Interviewer: The target is the helix-hairpin-helix domain-containing protein from Microvirga aerilata: MTGTVTPQASLADAKPLAAAETSLVDLNTASFAQLNSLKGAGALGRAIIKGRPYASVDDLMRKKVLRRTAFEKIKDQVTVR

The starting antibody Fv, numbered sequentially along each chain: VH: EVQLQESGAELMKPGASVKISCKATGYTFTDYSMEWIKQRPGHSLEWIGEIDTDSGKAYYNEKVKGKVTFTADASSNTAYMQLSSLTSEDSAVYYCARDHWFDMYWGQGTTLTVSS VL: DIELTQSPATLSVTPGDSVSLSCRASQSVSSYLHWYQQKSHESPRLLIKYASTLESGIPSRFSGSGSGTDFTLSINSVETEDFGVYFCQQVYSEVFTFGGGTKLDIK

This is the structural model for those sequences.
């Protein structure tokens, strides 16, 4: 039976379906690997983790974690629960 | 075309310091972090760390604590790595690399030789 | 740090042979593993990203498989241009690590 969800990065490490707009990467709980591999940008994972916690996606800009260019590239792939 | 051009080979004495540069062209420098990787002769690659070229924040492999300092100059599109208190263990080729989720670009490498 | 163990250390083959190179991680890296080729006096060249995605411009004789801790790079019908050292890299953790390499010698 292949239906068992494994701690293979606990769903948080699974390639999110948000790239298909059905699943988004949560800024507060996503793994480093997911954050660091966001499409259109490179190597943002350390900066994003260091800036936790976030109250909203816009906090990436408000807390100066990312500048506008990087934010614009990834804002539609991320969420805050 | 994305290019990363590193500074030339260095021959240094033990105890000295050296600063290696990596000049980026073909993209917006502050949009992407810069990685630094070490390769000693006959050895595998070792990740040294990363600098966020936008904020200037650096992240280091714990193994290089106190050995390296990263900086970035957005006005010249250049990232720098400084190594201090050089020993023969620092003799290696040093690469800068820009990681992009879809593409990866490497500099040509800077050979550092530390000898007495 | 996540240790990556590559085997064999050296593999000698005749052009036209098909080969498989192993990379094993000390803990799960999910699919966050890349494969590189490095020829003498050159920078590493990305071959496979995220375990199985072929990098643009890389010949289709290269393929990658695996997830978790066990990964394989396969080369169908090795060509003389394929000699060199092959490295795996995990990008799962905040501290990136590389395997020790497999040297592919062409006879």
């Amino acid at each position: 039976m292949t239906g068992t969800v494994t701690p293979q990065a606990s769903l948080a490490d699974a390639k999110p379906l948000a790239a298909a707009e059905t699943s988004l990467v949560d800024l507060n709980t996503a793994s480093f690997a997911q954050l660091n591999s966001l499409k259109g940008a490179g190597a943002l994972g350390r900066a994003i983790i260091k800036g936790r916690p976030y109250a909203s996606v816009d906090d990436l800009m408000r807390k100066k974690v990312l500048r506008r260019t990087a934010f614009e590239k990834i804002k539609d792939q991320v969420t805050v629960r | 075309e994305v290019q990363l051009q590193e500074s030339g080979a260095e021959l240094m004495k033990p105890g000295a310091s050296v600063k290696i540069s990596c000049k980026a062209t073909g993209y917006t420098f502050t949009d992407y972090s810069m990685e630094w990787i070490k390769q000693r002769p006959g050895h595998s690659l070792e990740w040294i760390g990363e600098i966020d070229t936008d904020s200037g924040k650096a992240y280091y492999n714990e193994k290089v604590k106190g050995k390296v300092t990263f900086t970035a100059d957005a006005s010249s599109n250049t990232a720098y790595m400084q190594l201090s208190s050089l020993t023969s263990e620092d003799s290696a080729v040093y690469y800068c690399a820009r990681d992009h989720w879809f593409d990866m670009y490497w500099g040509q490498g800077t050979t550092l030789t530390v000898s007495s | 740090d996540i240790e990556l163990t590559q085997s064999p250390a050296t593999l000698s083959v005749t052009p036209g042979d098909s080969v498989s190179l192993s990379c094993r991680a000390s803990q799960s890296v999910s699919s966050y593993l890349h494969w590189y080729q490095q020829k003498s006096h050159e920078s590493p060249r990305l071959l496979i990203k995220y375990a199985s995605t072929l990098e643009s411009g890389i010949p289709s004789r290269f393929s990658g498989s695996g997830s978790g801790t066990d990964f394989t790079l396969s080369i169908n019908s090795v060509e003389t241009e394929d000699f060199g050292v092959y490295f795996c890299q995990q990008v799962y953790s905040e501290v990136f690590t590389f395997g020790g390499g497999t040297k592919l010698d062409i006879k």

Designer: Every structure and binding outcome here is predicted, not measured.

Interviewer: Heavy-chain Y32 hydrogen-bonds to target K73, and heavy-chain K57 grazes target K50. How would binding shift with Y32F and K57E?

Designer: It would probably strengthen, making this the running best. The phenylalanine gives up the hydrogen bond but rests against target A41 and G42. E57 meets target K50, plausibly relieving repulsion between lysines, though either change could be responsible.

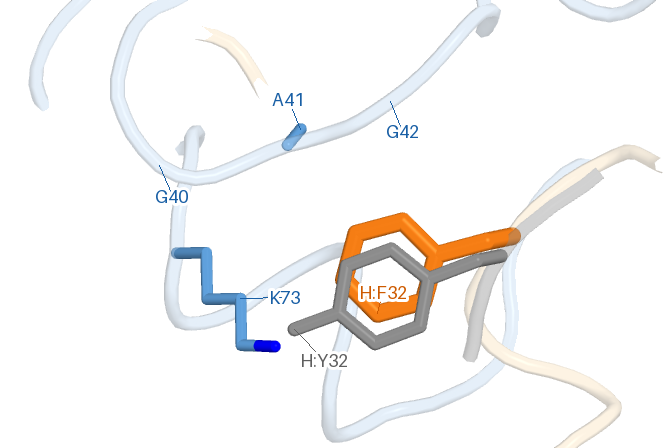
Heavy-chain Y32F near target A41, G42 and K73, with the old side chain gray, the new orange and the target blue. These views use one predicted model apiece and draw its polar contacts as dashes; the text counts only contacts that most of the models share.

Interviewer: From those contacts, are heavy-chain F32Y and E57Y favourable, together with light-chain Y92A, where the tyrosine skims target F32 and A33?

Designer: Favourable, by prediction, so all carry forward. Heavy-chain Y32 keeps its packing and regains target K73, which may explain the gain. Y57 lies against target K50, while light-chain A92 stays peripheral.

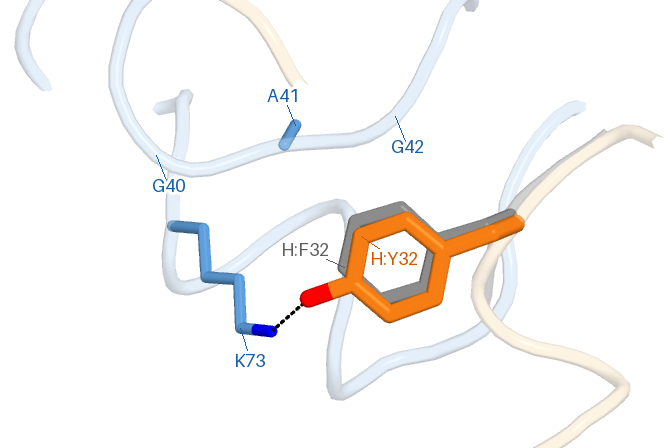
Heavy-chain F32Y near target A41, G42 and K73.

Interviewer: Heavy-chain D31 hydrogen-bonds to target T69. If heavy-chain D31A and Y57K were the only differences, would binding stay the same?

Designer: No, it is predicted to fall sharply. The pose shifts, and the bonds to target T69 and K73 disappear. K57 also puts positive charge beside target K50, probably adding repulsion.

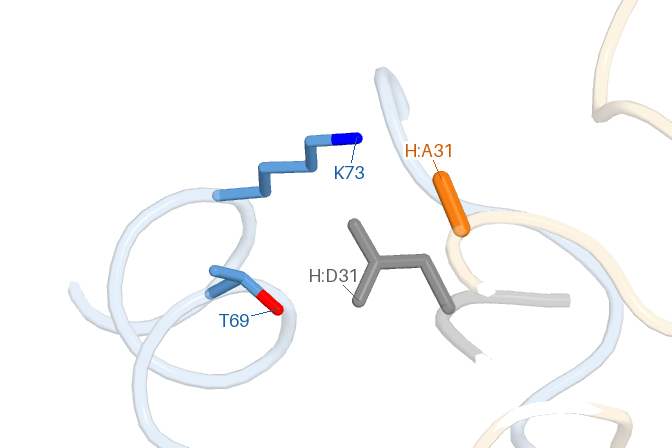
Heavy-chain D31A with target T69 and K73.

Interviewer: Light-chain E94 contacts target F32, and its backbone bonds to target R46. How does E94A, with heavy-chain Y57K, stack up against the running best?

Designer: Far behind in the prediction, with no reliable placement. Lost packing and the returning lysine are both suspects.

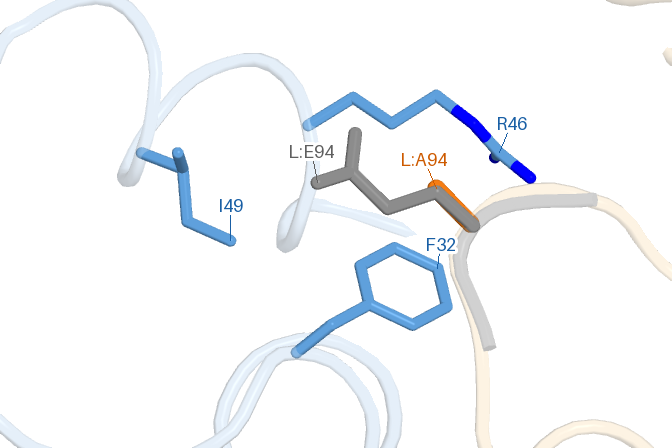
Light-chain E94A on the earlier pose, near target F32 and R46.

Interviewer: Heavy-chain E35 brushes target A43 and R46, while heavy-chain H100 sits against target G40. Does binding survive E35W and H100S intact?

Designer: No, predicted binding weakens greatly. Neither new residue holds a contact, and heavy-chain D31, Y32 and S33 lose their hydrogen bonds. Tryptophan may crowd the site, or serine may be too short.

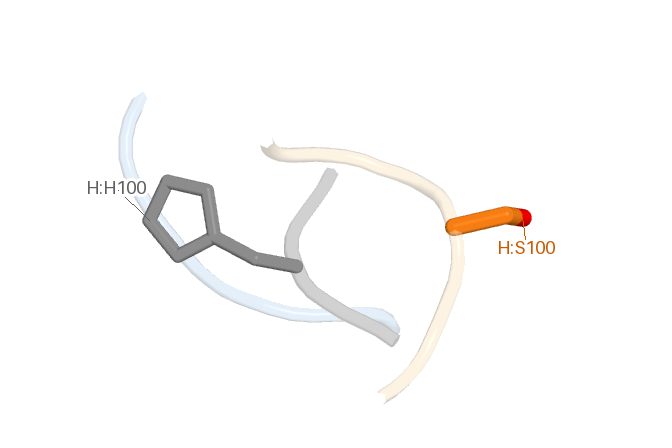
Heavy-chain H100S, with the old binder laid onto the new pose.

Interviewer: Light-chain V91 skims target F32 and A33, and light-chain F96 presses against target F32. Do V91Q and F96L make a better or worse binder?

Designer: Worse, as modelled. Both new side chains make only glancing contact, although heavy-chain H100 picks up target A41. Leucine may not replace the packing between aromatic rings.

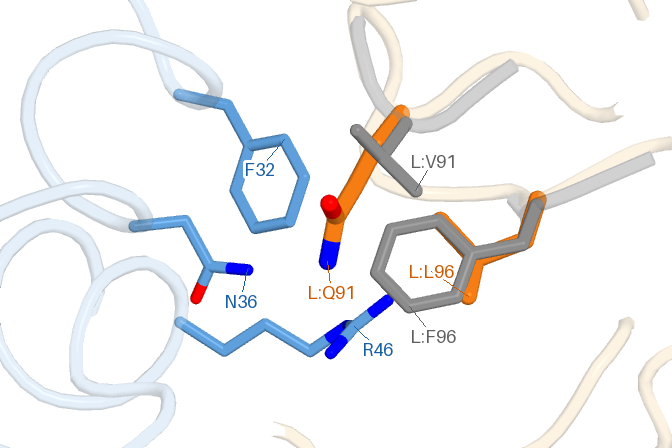
Light-chain F96L and V91Q near target F32, N36 and R46.

Interviewer: Heavy-chain D54 forms a salt bridge with target R67. Heavy-chain W101 covers target S37, K39 and G40, sharing a backbone bond with A41. How would D54E and W101R shift binding?

Designer: It would likely weaken. E54 loses the salt bridge. R101 bonds to the target loop's backbone, but the pose moves and heavy-chain D31, Y32 and S33 lose their hydrogen bonds, apparently a poor exchange.

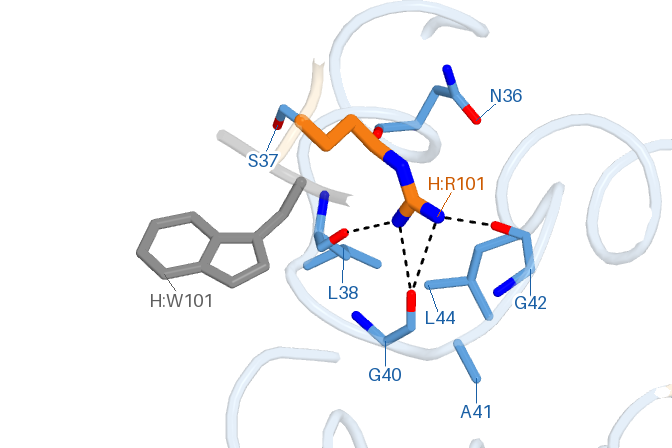
Heavy-chain W101R near target N36, L38, G40 and G42.

Interviewer: Heavy-chain D99 grazes target N36, G42 and A43, and light-chain A92 grazes target F32 and A33. Are D99E and A92Y favourable?

Designer: They look neutral in the prediction, so the running best stands. The same faint contacts persist, suggesting neither position contributes much.

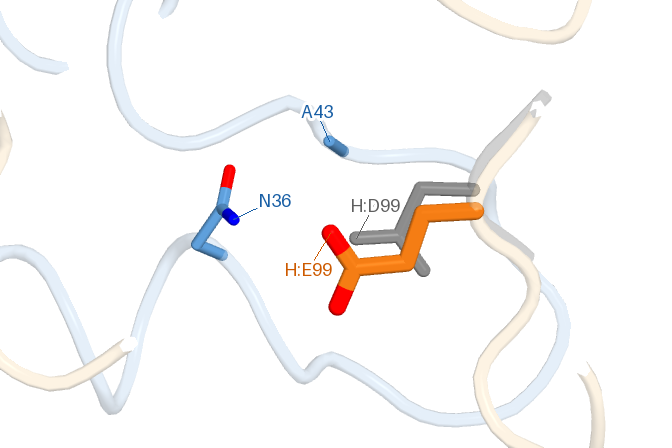
Heavy-chain D99E near target N36 and A43, with the old binder on the new pose.

Interviewer: Heavy-chain Y57 leans on target K50, and light-chain F96 on target F32. With Y57D and F96Y, would binding stay the same?

Designer: Yes, roughly, by prediction, and neither is kept. D57 forms a salt bridge with target K50, while Y96 retains the ring packing and bonds to target N36 and R46. These additions do not explain the level result.

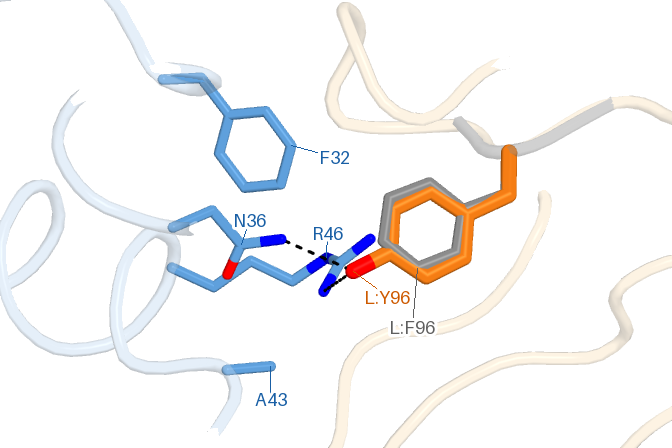
Light-chain F96Y near target F32, N36 and R46, with the old binder on the new pose.

Interviewer: Light-chain Y32 rests on target A33, with light-chain V91 and F96 by target F32. How does Y32E, V91L and F96M compare?

Designer: It is predicted far behind, without a dependable pose. Removing both aromatic rings may strip support from that target helix.

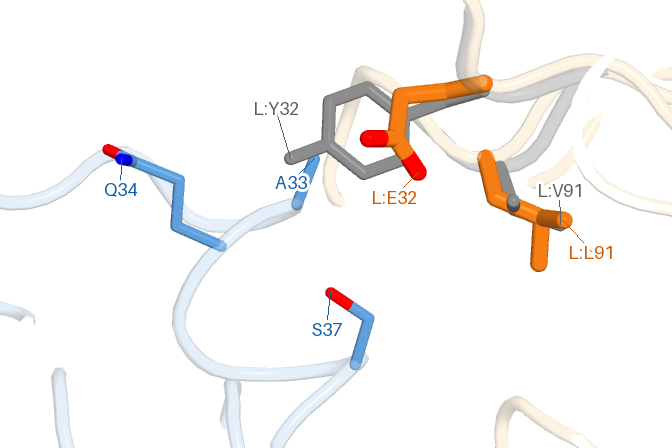
Light-chain Y32E and V91L on the earlier pose, near target A33 and S37.

Interviewer: Heavy-chain D31 bonds to target T69, and heavy-chain Y59 lies along target R46 and K50. Does binding survive D31G and Y59D?

Designer: It is expected to weaken. G31 loses contact, and D59 keeps only target R46. Heavy-chain E35 gains a salt bridge to that arginine, but heavy-chain Y32 and S33 lose hydrogen bonds, which probably outweighs it.

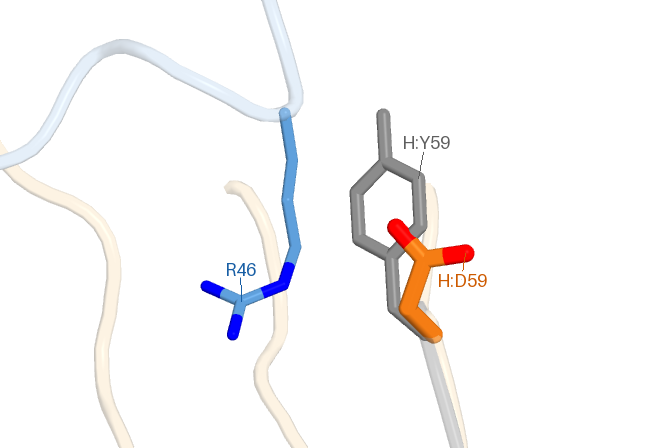
Heavy-chain Y59D beside target R46, with the old binder on the new pose.

Interviewer: Light-chain E94 and F96 both touch target F32. Better or worse with E94L and F96Y?

Designer: Much worse in the model, with no trustworthy pose. F96Y was tolerated in another pairing, so suspicion falls on E94L. Glutamate may suit the positive surroundings of target R46.

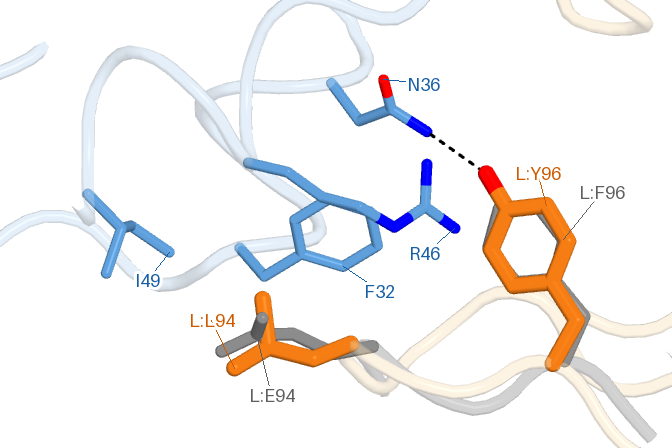
Light-chain E94L and F96Y near target F32 and R46.

Interviewer: Heavy-chain D54 pairs with target R67, while light-chain S93 brushes target F32. How would D54N and S93T shift binding?

Designer: It would probably strengthen, and this becomes the running best. N54 trades the salt bridge for hydrogen bonds to target R67 and the V65 backbone, plausibly because an amide can donate as well as accept. Light-chain T93 grazes target F32 and R46, and heavy-chain Y59 gains a bond to the R46 backbone. The credit cannot be divided.

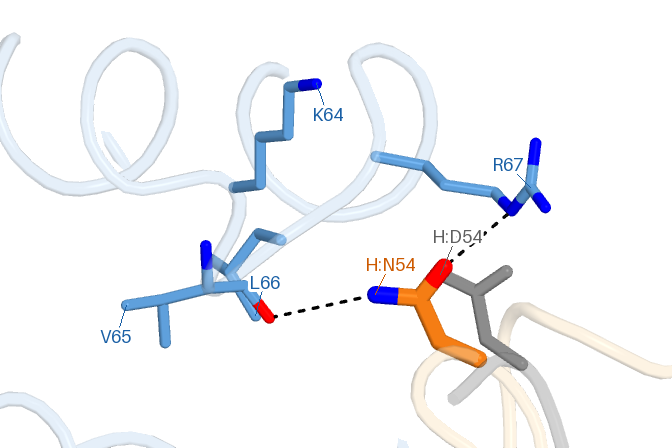
Heavy-chain D54N near target V65 and R67.

Interviewer: Heavy-chain N54 holds those bonds, heavy-chain W101 spans target S37 to K39, and light-chain E94 meets target F32 and R46. Are N54E, W101G and E94L favourable?

Designer: Strongly unfavourable, by prediction, and no convincing pose emerges. Glycine removes a broad packing surface, but any of these changes could contribute.

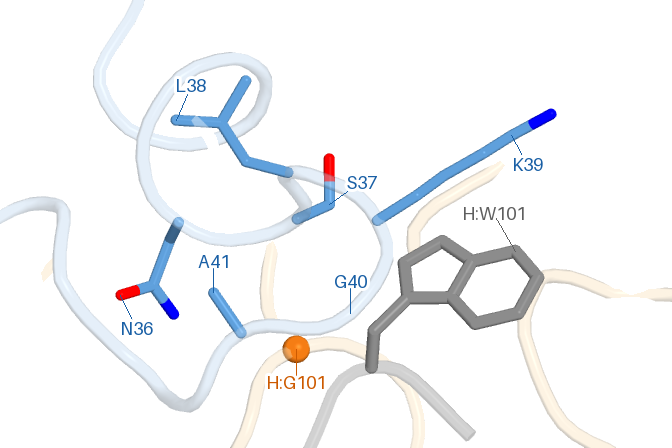
Heavy-chain W101G on the earlier pose, near target S37, L38 and K39.

Interviewer: Heavy-chain D52 skims target A47, light-chain Y32 contacts target A33, and light-chain V91 grazes target F32 and A33. With D52E, Y32L and V91K, would binding hold steady?

Designer: No, computed binding drops steeply. E52 forms a salt bridge with target K50, L32 touches target A33, N36 and S37, and the K91 backbone bonds to target N36. However, heavy-chain T30 loses target R67, and heavy-chain Y32 loses target G42 and K73. The local gains seem to cost contacts elsewhere.

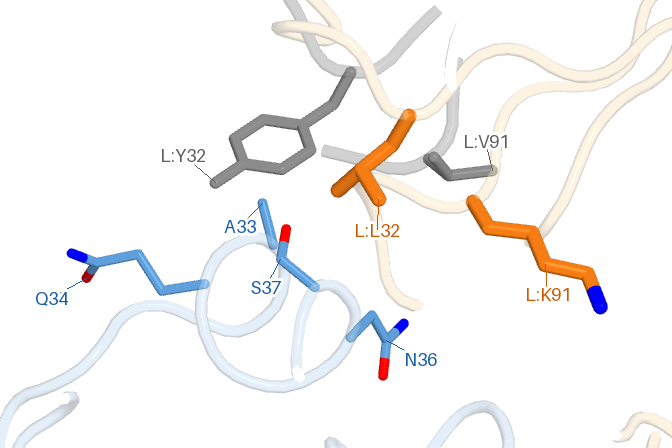
Light-chain Y32L and V91K near target A33, N36 and S37.

Interviewer: Heavy-chain Y59 and light-chain E94 both hydrogen-bond with target R46. How does Y59F with E94I stack up?

Designer: Far behind, as predicted, with its placement uncertain. The tyrosine hydroxyl and the glutamate charge both go, and either might matter near that arginine.

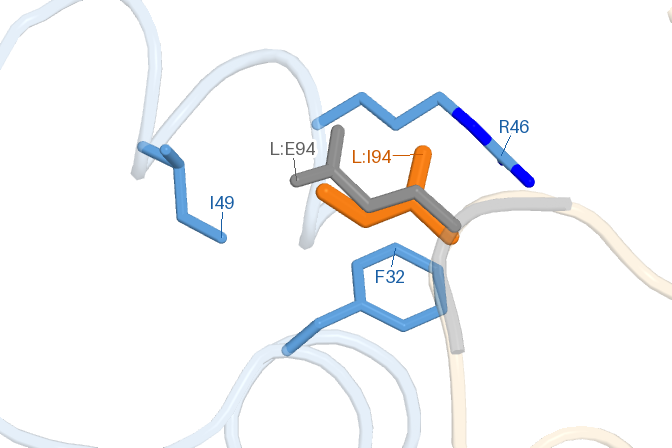
Light-chain E94I on the earlier pose, near target F32 and R46.

Interviewer: Light-chain Y32 contacts target A33, light-chain Y50 target S37, and light-chain F96 target F32 and R46. Does binding survive Y32E, Y50F and F96V?

Designer: No, predicted binding falls greatly, leaving no credible pose. Lost aromatic packing is again a plausible cause.

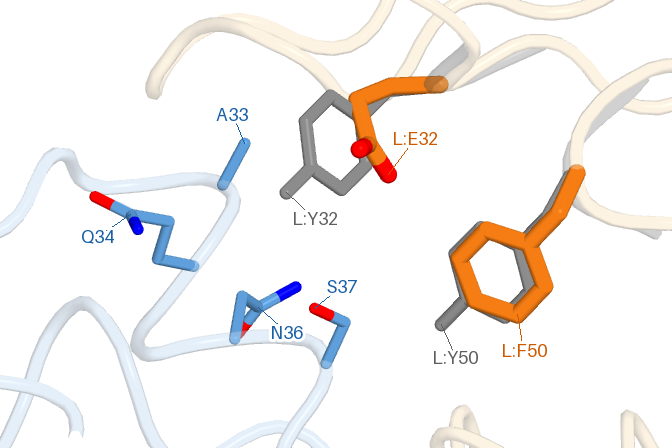
Light-chain Y32E and Y50F on the earlier pose, near target A33 and S37.

Interviewer: Which design comes out best overall?

Designer: The one carrying heavy-chain D54N and K57Y with light-chain Y92A and S93T, predicted to bind far better than the start: VH: EVQLQESGAELMKPGASVKISCKATGYTFTDYSMEWIKQRPGHSLEWIGEIDTNSGYAYYNEKVKGKVTFTADASSNTAYMQLSSLTSEDSAVYYCARDHWFDMYWGQGTTLTVSS VL: DIELTQSPATLSVTPGDSVSLSCRASQSVSSYLHWYQQKSHESPRLLIKYASTLESGIPSRFSGSGSGTDFTLSINSVETEDFGVYFCQQVATEVFTFGGGTKLDIK

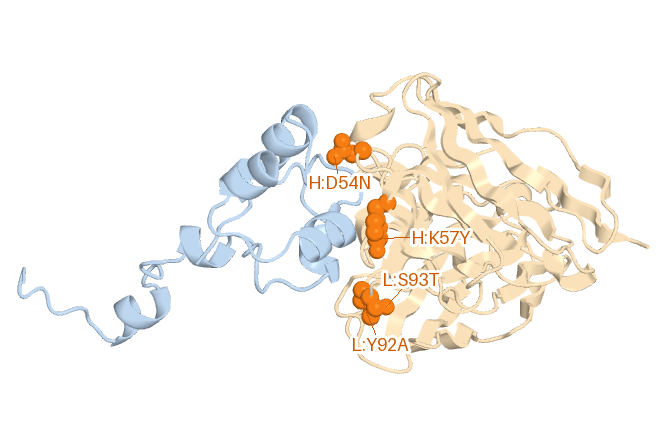
The final complex, target pale blue and binder pale orange, with side chains that differ from the start as orange spheres.

Interviewer: What does this target want from a binder?

Designer: The predictions favor aromatic packing supported by well-placed polar groups. Heavy-chain H100 and W101 cover the target loop around G40, while light-chain Y32, Y50 and F96 meet the helix bearing target F32. Target R46 is surrounded by heavy-chain W47, E50 and Y59 and light-chain E94 and F96. Heavy-chain D31, Y32 and S33 supply hydrogen bonds that weaker variants often lose, and heavy-chain N54 offers an amide to target V65 and R67.

Facing target K50, the predictions favor tyrosine or an acid at heavy-chain 57 over lysine. They also caution against replacing light-chain E94 with a nonpolar residue or removing the contacting rings, although those changes always came with others. An extra salt bridge is no guarantee of better predicted binding, especially when established contacts are lost.